# Nanobody design review: a Ferroplasma DUF167 protein

The target is a DUF167 domain-containing protein from Ferroplasma sp.

Target sequence: MANYINVHVHRGKSGISPGKEWYDVYTMEPFENNRANRDIINQLSKYFNIDYRSIEIARGPTSRKKVIKIND

Starting nanobody, numbered sequentially along the chain: QVQLQESGGGLVQAGGSLRLSCAASGGTSSIKRMAWFRQAPGKAREFAAGIIVSSGATDYEDSVKGRFTISRDNAKNTMYLQMNSLKPEDTAVYYCAATTGFGRGGYYSPDDFDYWGKGTQVTVSS

Here is the predicted structure of the unmutated complex.
């Protein structure tokens, strides 16, 4: 069964902060050429200790507010 | 279905320590987070400490930080709460809880937890 989480992306030093309705994810990567999205997925993979291939952006690939699907 | 059983509660003097255990059984492979919640007389059930099963990442309510330590033994499917420097304000029924979700934002809300133990009483006397 898939898990869905809400991610709010911020520019800043890499890190994840859990919150009430959103995981706040910070990245220094540019929002071009999928760079920020790849970094966000890598950060989530480390934070949850899960395979990055289980993580995909279900909604908002070009938005700072994203819905992430975790198939683990 | 997941079943949770707490143990280790009791009566202790202020400044003392207790170690709570929560044994999980049944279909535990789907559990993503486990937590301790507590309910003092006349108050709502509130978050005390939580752990993400896959990573071991922990979180604590501010009032217990530095005094309580949550841990988990993956091989035994058992979660622990080491409670040190206990205060009368820590008096409550302590509940073990588990959920199959990471939470939309990662906060530990009772409403997001699917499985609950029966609770164990902790009483701290002055």
């Amino acid at each position: 069964m898939a898990n869905y989480i809400n991610v709010h992306v911020h520019r800043g030093k890499s890190g994840i902060s859990p919150g009430k309705e959103w995981y706040d994810v910070y990245t220094m990567e540019p929002f071009e050429n999928n760079r920020a999205n790849r970094d966000i997925i890598n950060q989530l993979s480390k934070y949850f200790n899960i395979d990055y291939r289980s993580i995909e952006i279900a909604r908002g690939p070009t938005s700072r507010k994203k819905v992430i699907k975790i198939n683990d | 279905q997941v079943q949770l059983q707490e143990s280790g509660g009791g009566l202790v003097q202020a400044g003392g320590s207790l170690r709570l255990s929560c044994a999980a059984s049944g279909g535990t492979s789907s559990i993503k987070r486990m937590a301790w919640f507590r309910q003092a007389p006349g108050k709502a059930r509130e978050f005390a400490a939580g752990i993400i099963v896959s990573s071991g990442a922990t979180d604590y309510e501010d009032s217990v930080k530095g005094r309580f330590t949550i841990s988990r033994d993956n091989a035994k499917n058992t979660m622990y709460l080491q409670m040190n420097s206990l205060k009368p304000e820590d008096t409550a029924v302590y509940y073990c809880a588990a959920t199959t979700g990471f939470g939309r934002g990662g906060y530990y809300s009772p409403d997001d937890f699917d499985y609950w133990g029966k609770g164990t009483q902790v009483t701290v006397s002055s």

Every structure and outcome here comes from computational prediction, and none from a binding experiment.

## CDR2 and the target's helix

Round 1 makes S55V in the starting design, where the binder's Ser55 hydrogen-bonds to the backbone of target Tyr47 and rests against Phe48. The result is a large predicted loss. The variant cannot be placed reliably on the target, so the reason is an inference: valine lacks the hydroxyl for that bond, and its branch may crowd the helix.

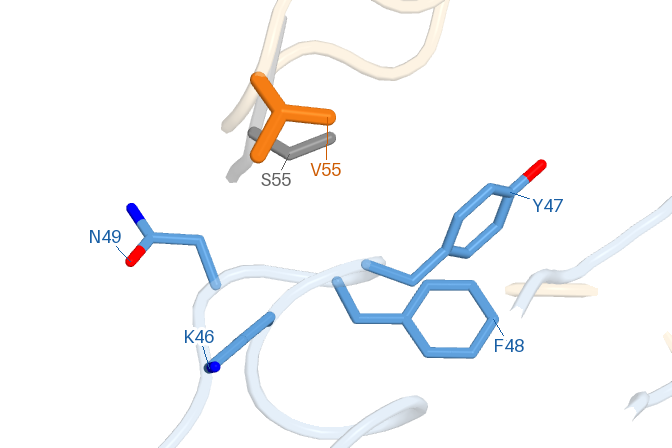
S55V beside target Lys46, Tyr47, Phe48 and Asn49, with the old side chain gray, the new one orange and the target's residues blue. In every panel, a dashed line is a polar contact in that particular model; only those that persist from model to model count as bonds in the text.

Round 2 tries I52V, shortening a side chain that lies against target Tyr47 and Phe48. This brings a predicted loss. Val52 only grazes Phe48, and the backbone bond to target Gly19 shifts from binder Gly105 to Gly106. Isoleucine's extra carbon probably helps it reach both aromatic rings. The starting design remains the running best.

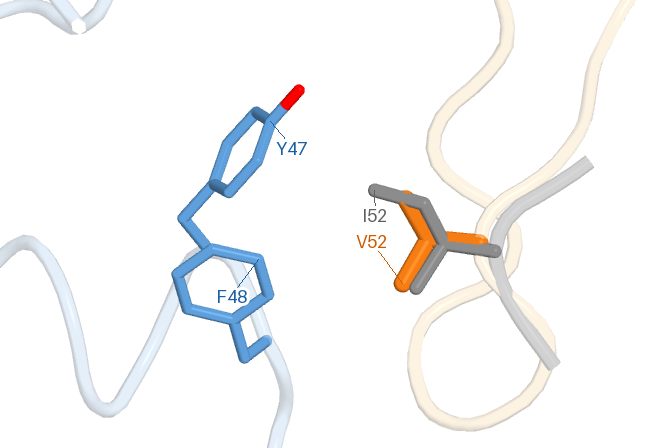
I52V with target Tyr47 and Phe48.

## CDR3 along the target's strands and loop

In round 3, G105Y replaces a glycine whose backbone bonds to that of target Gly19. A large predicted loss follows. Tyr105 lies against target Asn6 and Glu21, and the Gly19 bond passes to binder Gly106. Binder Arg104 gains a hydrogen bond to Asn6 and Ser55 meets Asn49, but Thr100 loses its bond to Asn3. The loop seems to rearrange around the ring at a cost.

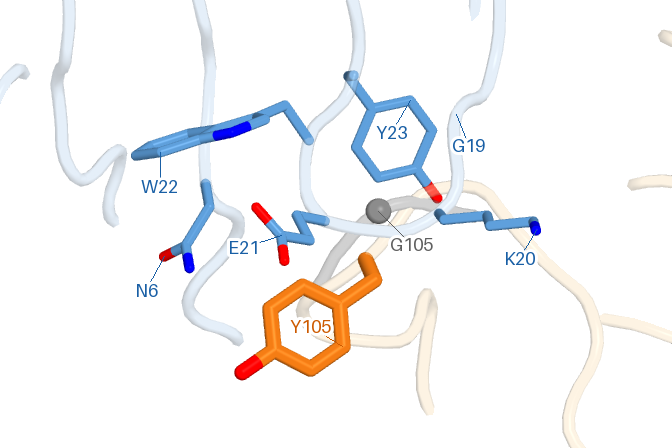
G105Y among target Asn6, Gly19, Lys20, Glu21, Trp22 and Tyr23.

Round 4 introduces G101T at a binder position that only brushes target Asn3. It yields a predicted gain and becomes the running best. Thr101 touches Asn3 just as lightly, so the contacts do not explain the result. Threonine may steady CDR3 by restricting its backbone.

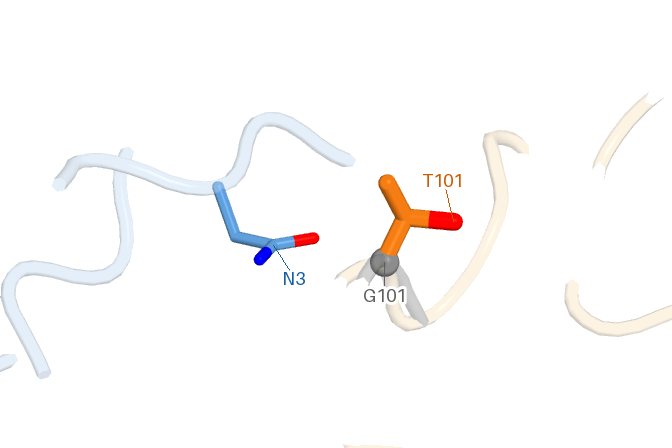
G101T next to target Asn3.

Round 5 tests Y107R. The binder's Tyr107 covers target Pro18, Gly19 and Lys20 and shares a backbone hydrogen bond with Gly19. The prediction is essentially unchanged, and the running best keeps its tyrosine. Arg107 gives up Pro18 but retains the rest, suggesting that the backbone bond matters more than the ring.

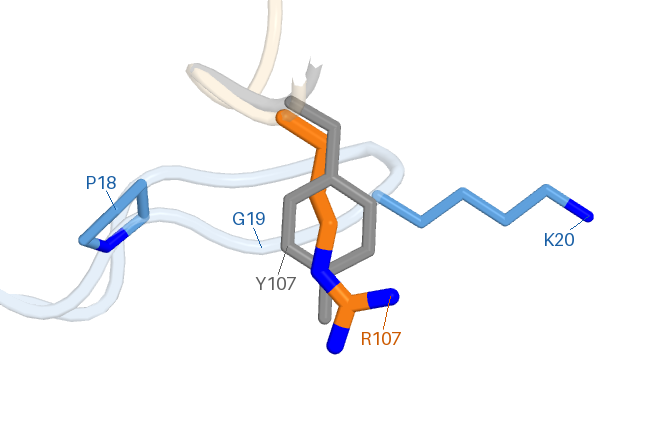
Y107R against target Pro18, Gly19 and Lys20.

Round 6 makes F102L. The binder's Phe102 sits against target Asn3, Phe48 and Ile70, while its backbone bonds to Asn3 and Tyr23. The substitution registers a predicted loss. Leu102 keeps those bonds but falls short of Ile70; elsewhere, binder Thr100 loses its Asn3 bond and Ser55 picks up Asn49. Leucine is hydrophobic but probably too small to fill the site.

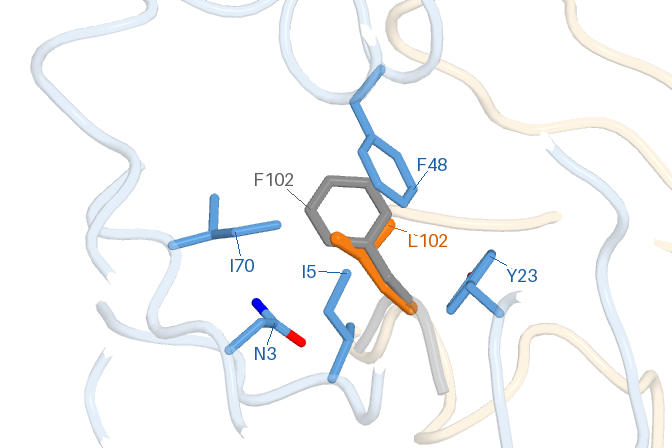
F102L amid target Asn3, Ile5, Tyr23, Phe48 and Ile70.

## The polar contacts of CDR1 and CDR2

Round 7 turns to K32F. The binder's Lys32, which initially bonded to the backbone of target Asp72, forms a salt bridge with that residue in the running best. The predicted loss is large. No dependable binding arrangement emerges, plausibly because phenylalanine offers neither a charge nor a hydrogen bond to the target's acidic C-terminus.

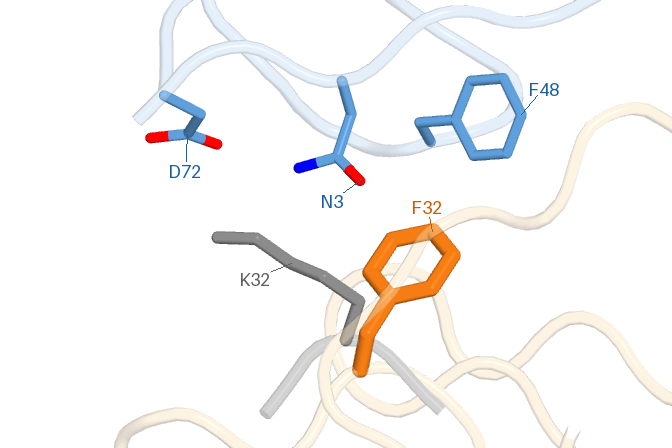
K32F near target Asn3, Phe48 and Asp72.

With S55E, round 8 revisits the serine that bonds to target Tyr47's backbone and touches Phe48. This comes out as a large predicted loss, and the nanobody's placement is uncertain. Glutamate is polar, but its carboxylate cannot donate a hydrogen bond to a backbone carbonyl. Together with valine, it suggests that this position needs a small donor.

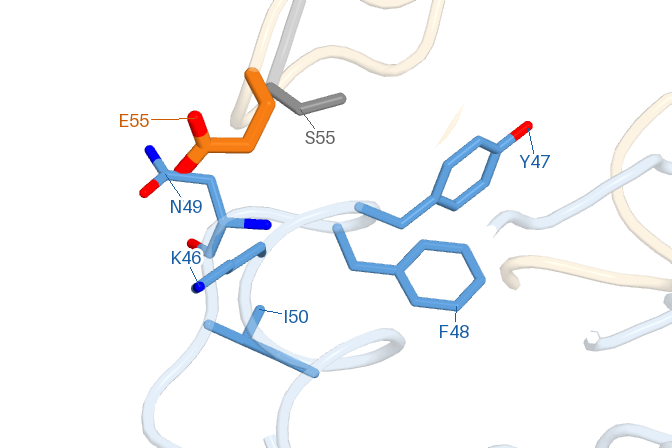
S55E, laid onto the earlier design's pose, with target Lys46, Tyr47, Phe48, Asn49 and Ile50.

## CDR3 between the Gly19 loop and Asp72

Round 9 applies Y107K to the tyrosine lying along target Pro18, Gly19 and Lys20. There is no appreciable predicted gain or loss, and the running best stands. Lys107 preserves that packing and the backbone bond to Gly19. Its long aliphatic stem apparently serves about as well as a ring.

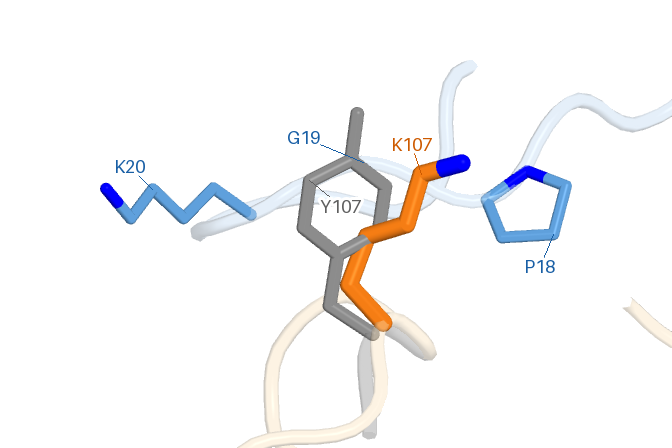
Y107K alongside target Pro18, Gly19 and Lys20.

In round 10, F102Y adds a hydroxyl to the ring nestled against target Asn3, Phe48 and Ile70. The outcome is a predicted gain, and Tyr102 joins Thr101 in the running best. It keeps phenylalanine's packing and backbone bonds while also touching and hydrogen-bonding to target Asp72. The site appears to suit an aromatic body with a polar tip.

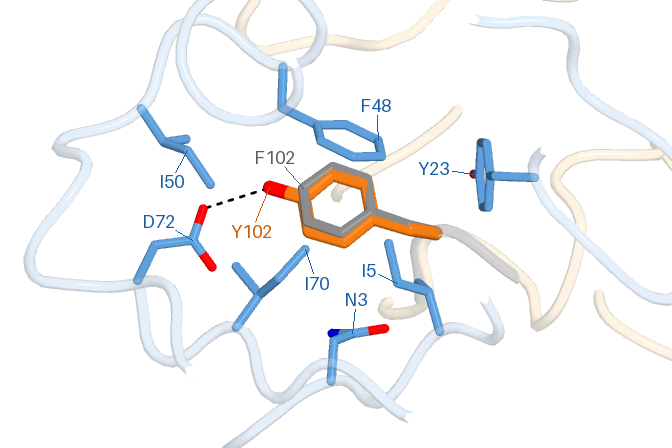
F102Y surrounded by target Asn3, Ile5, Tyr23, Phe48, Ile50, Ile70 and Asp72.

Round 11 makes Y108R, replacing a binder tyrosine that has no lasting contact with the target. It produces a large predicted loss. Arg108 skims target Pro18 and Gly19, while binder Ala57 meets Tyr47 and Asp59 meets Pro18. However, the backbone bonds from binder Thr100 to Asn3 and from Tyr107 to Gly19 disappear. Tyr108 may support the shape of CDR3 from within the nanobody.

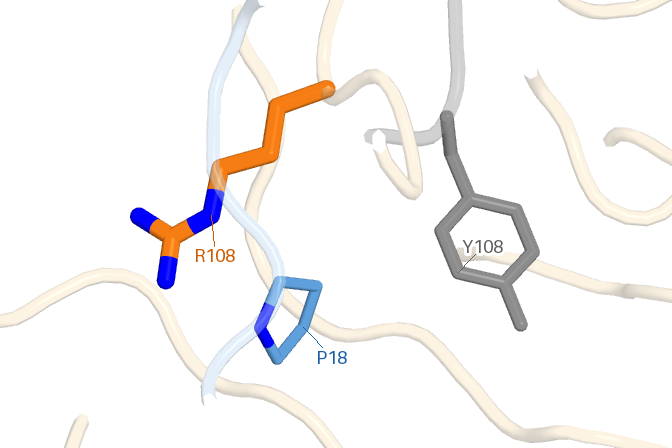
Y108R near target Pro18.

Round 12 repeats G105Y, now with Thr101 and Tyr102 in place and the glycine still bonded to target Gly19. The change gives a large predicted loss. This time Tyr105 keeps the backbone bond and lies against target Asn6, Lys20 and Glu21, while binder Ala57 reaches Tyr47. Lost contacts therefore cannot explain both rounds; more likely, the loop needs glycine's small size or backbone freedom.

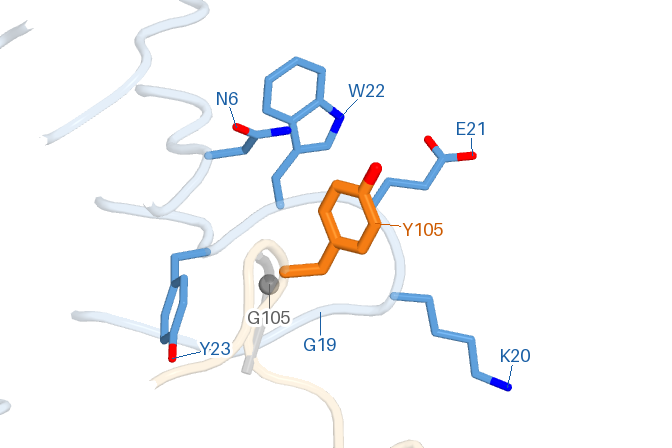
G105Y in the updated design, with target Asn6, Gly19, Lys20, Glu21, Trp22 and Tyr23.

Round 13 tries Y102T, removing the ring that spans target Asn3, Phe48 and Ile70 and bonds to Asp72. A large predicted loss results, with no well-defined position for the nanobody. Threonine retains a hydroxyl, but is probably too short either to fill the site or to reach Asp72.

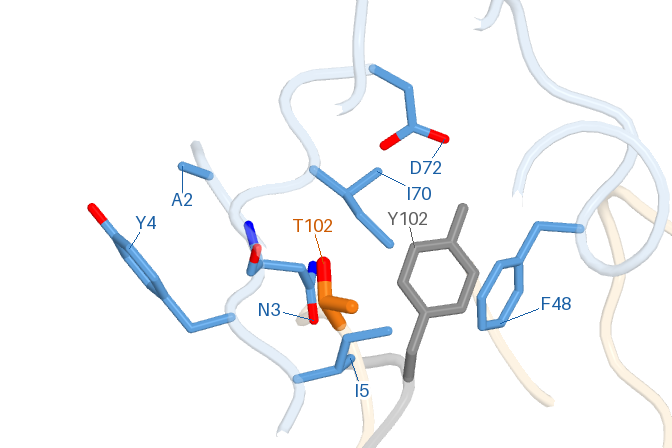
Y102T, laid onto the earlier design's pose, with target Ala2, Asn3, Tyr4, Ile5, Phe48, Ile70 and Asp72.

## Around target Tyr47 and Asp72

Round 14 introduces A57K in CDR2, where the alanine makes no consistent contact with the target. It delivers a predicted gain and is carried into the running best. Lys57 rests on target Tyr47, probably extending the hydrophobic cover that binder Ile52 provides. No salt bridge appears, so length may matter more than charge.

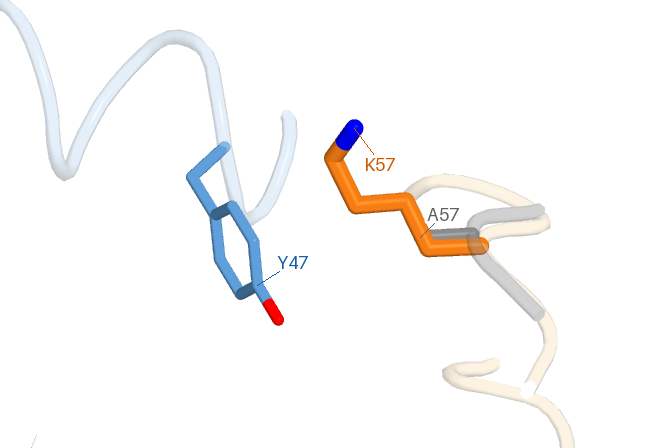
A57K beside target Tyr47.

In round 15, K32H replaces the lysine that pairs with target Asp72. The effect is a predicted loss. His32 makes only glancing contact with target Asn3 and Asp72, and binder Tyr102 no longer packs against Asp72. Shorter and mostly uncharged, histidine seems unable to hold the end of the target chain as lysine does.

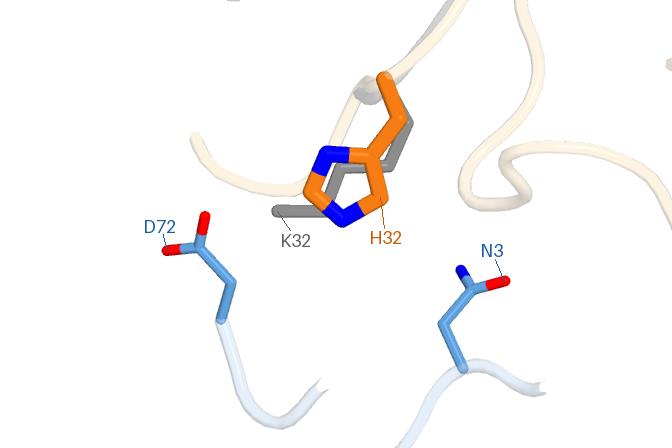
K32H with target Asn3 and Asp72.

Round 16 makes Y102M at the tyrosine that contacts target Asn3, Phe48, Ile70 and Asp72. Here the predicted loss is large. Met102 keeps the backbone bonds to Asn3 and Tyr23 and still touches Asn3 and Phe48, but loses Ile70 and Asp72. As with leucine, a nonaromatic hydrophobic side chain appears to fill only part of the site.

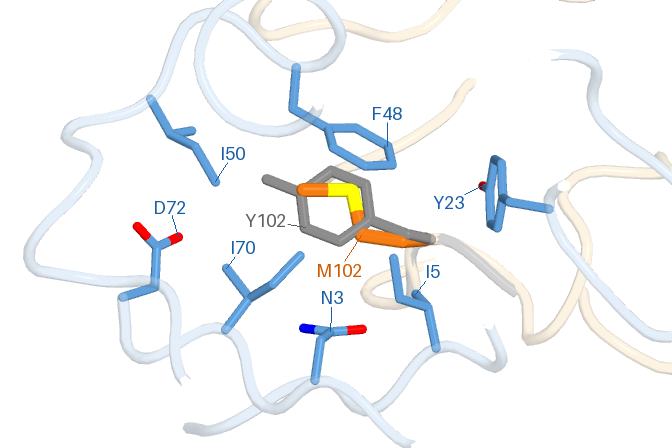
Y102M among target Asn3, Ile5, Tyr23, Phe48, Ile50, Ile70 and Asp72.

## The resulting interface

The best design overall carries A57K/G101T/F102Y. It shows a large predicted gain over the start, and its interface is modelled with confidence.

Final nanobody: QVQLQESGGGLVQAGGSLRLSCAASGGTSSIKRMAWFRQAPGKAREFAAGIIVSSGKTDYEDSVKGRFTISRDNAKNTMYLQMNSLKPEDTAVYYCAATTTYGRGGYYSPDDFDYWGKGTQVTVSS

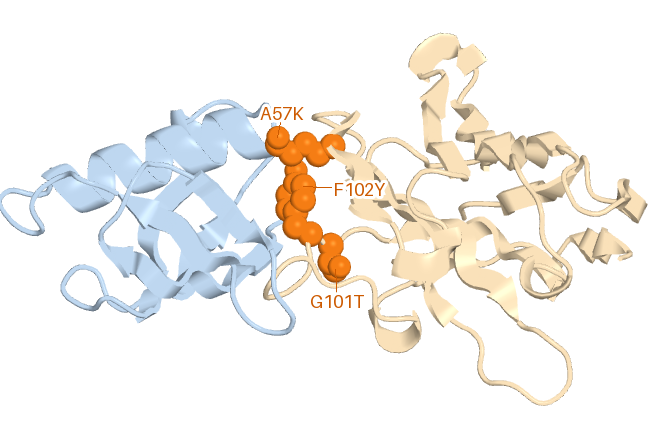
The whole final complex, with the target pale blue, the binder pale orange and the side chains that differ from the start as orange spheres.

The predictions favor an aromatic ring at binder position 102, against target Asn3, Phe48 and Ile70. Tyrosine does best, probably because it also bonds to Asp72, while leucine, methionine and threonine fall short. Target Asp72 also favors the reach and positive charge of binder Lys32 over histidine or phenylalanine.

At target Tyr47 and Phe48, the preferred CDR2 has a small hydrogen-bond donor at 55, where valine and glutamate are best avoided. Isoleucine at 52 and lysine at 57 supply long side chains for packing. Binder Ser54 also bonds to target Phe48 and Asn49, though it is never varied.

Much of CDR3 engages through its backbone: binder Thr100 with target Asn3, Tyr102 with Asn3 and Tyr23, Arg104 with Asn6, and Gly105 and Tyr107 with Gly19. The predictions favor threonine over glycine at 101 and tolerate tyrosine, arginine or lysine at 107. They argue against tyrosine at 105 and arginine at 108, both of which add contacts yet bring large predicted losses, probably by disturbing the loop's shape.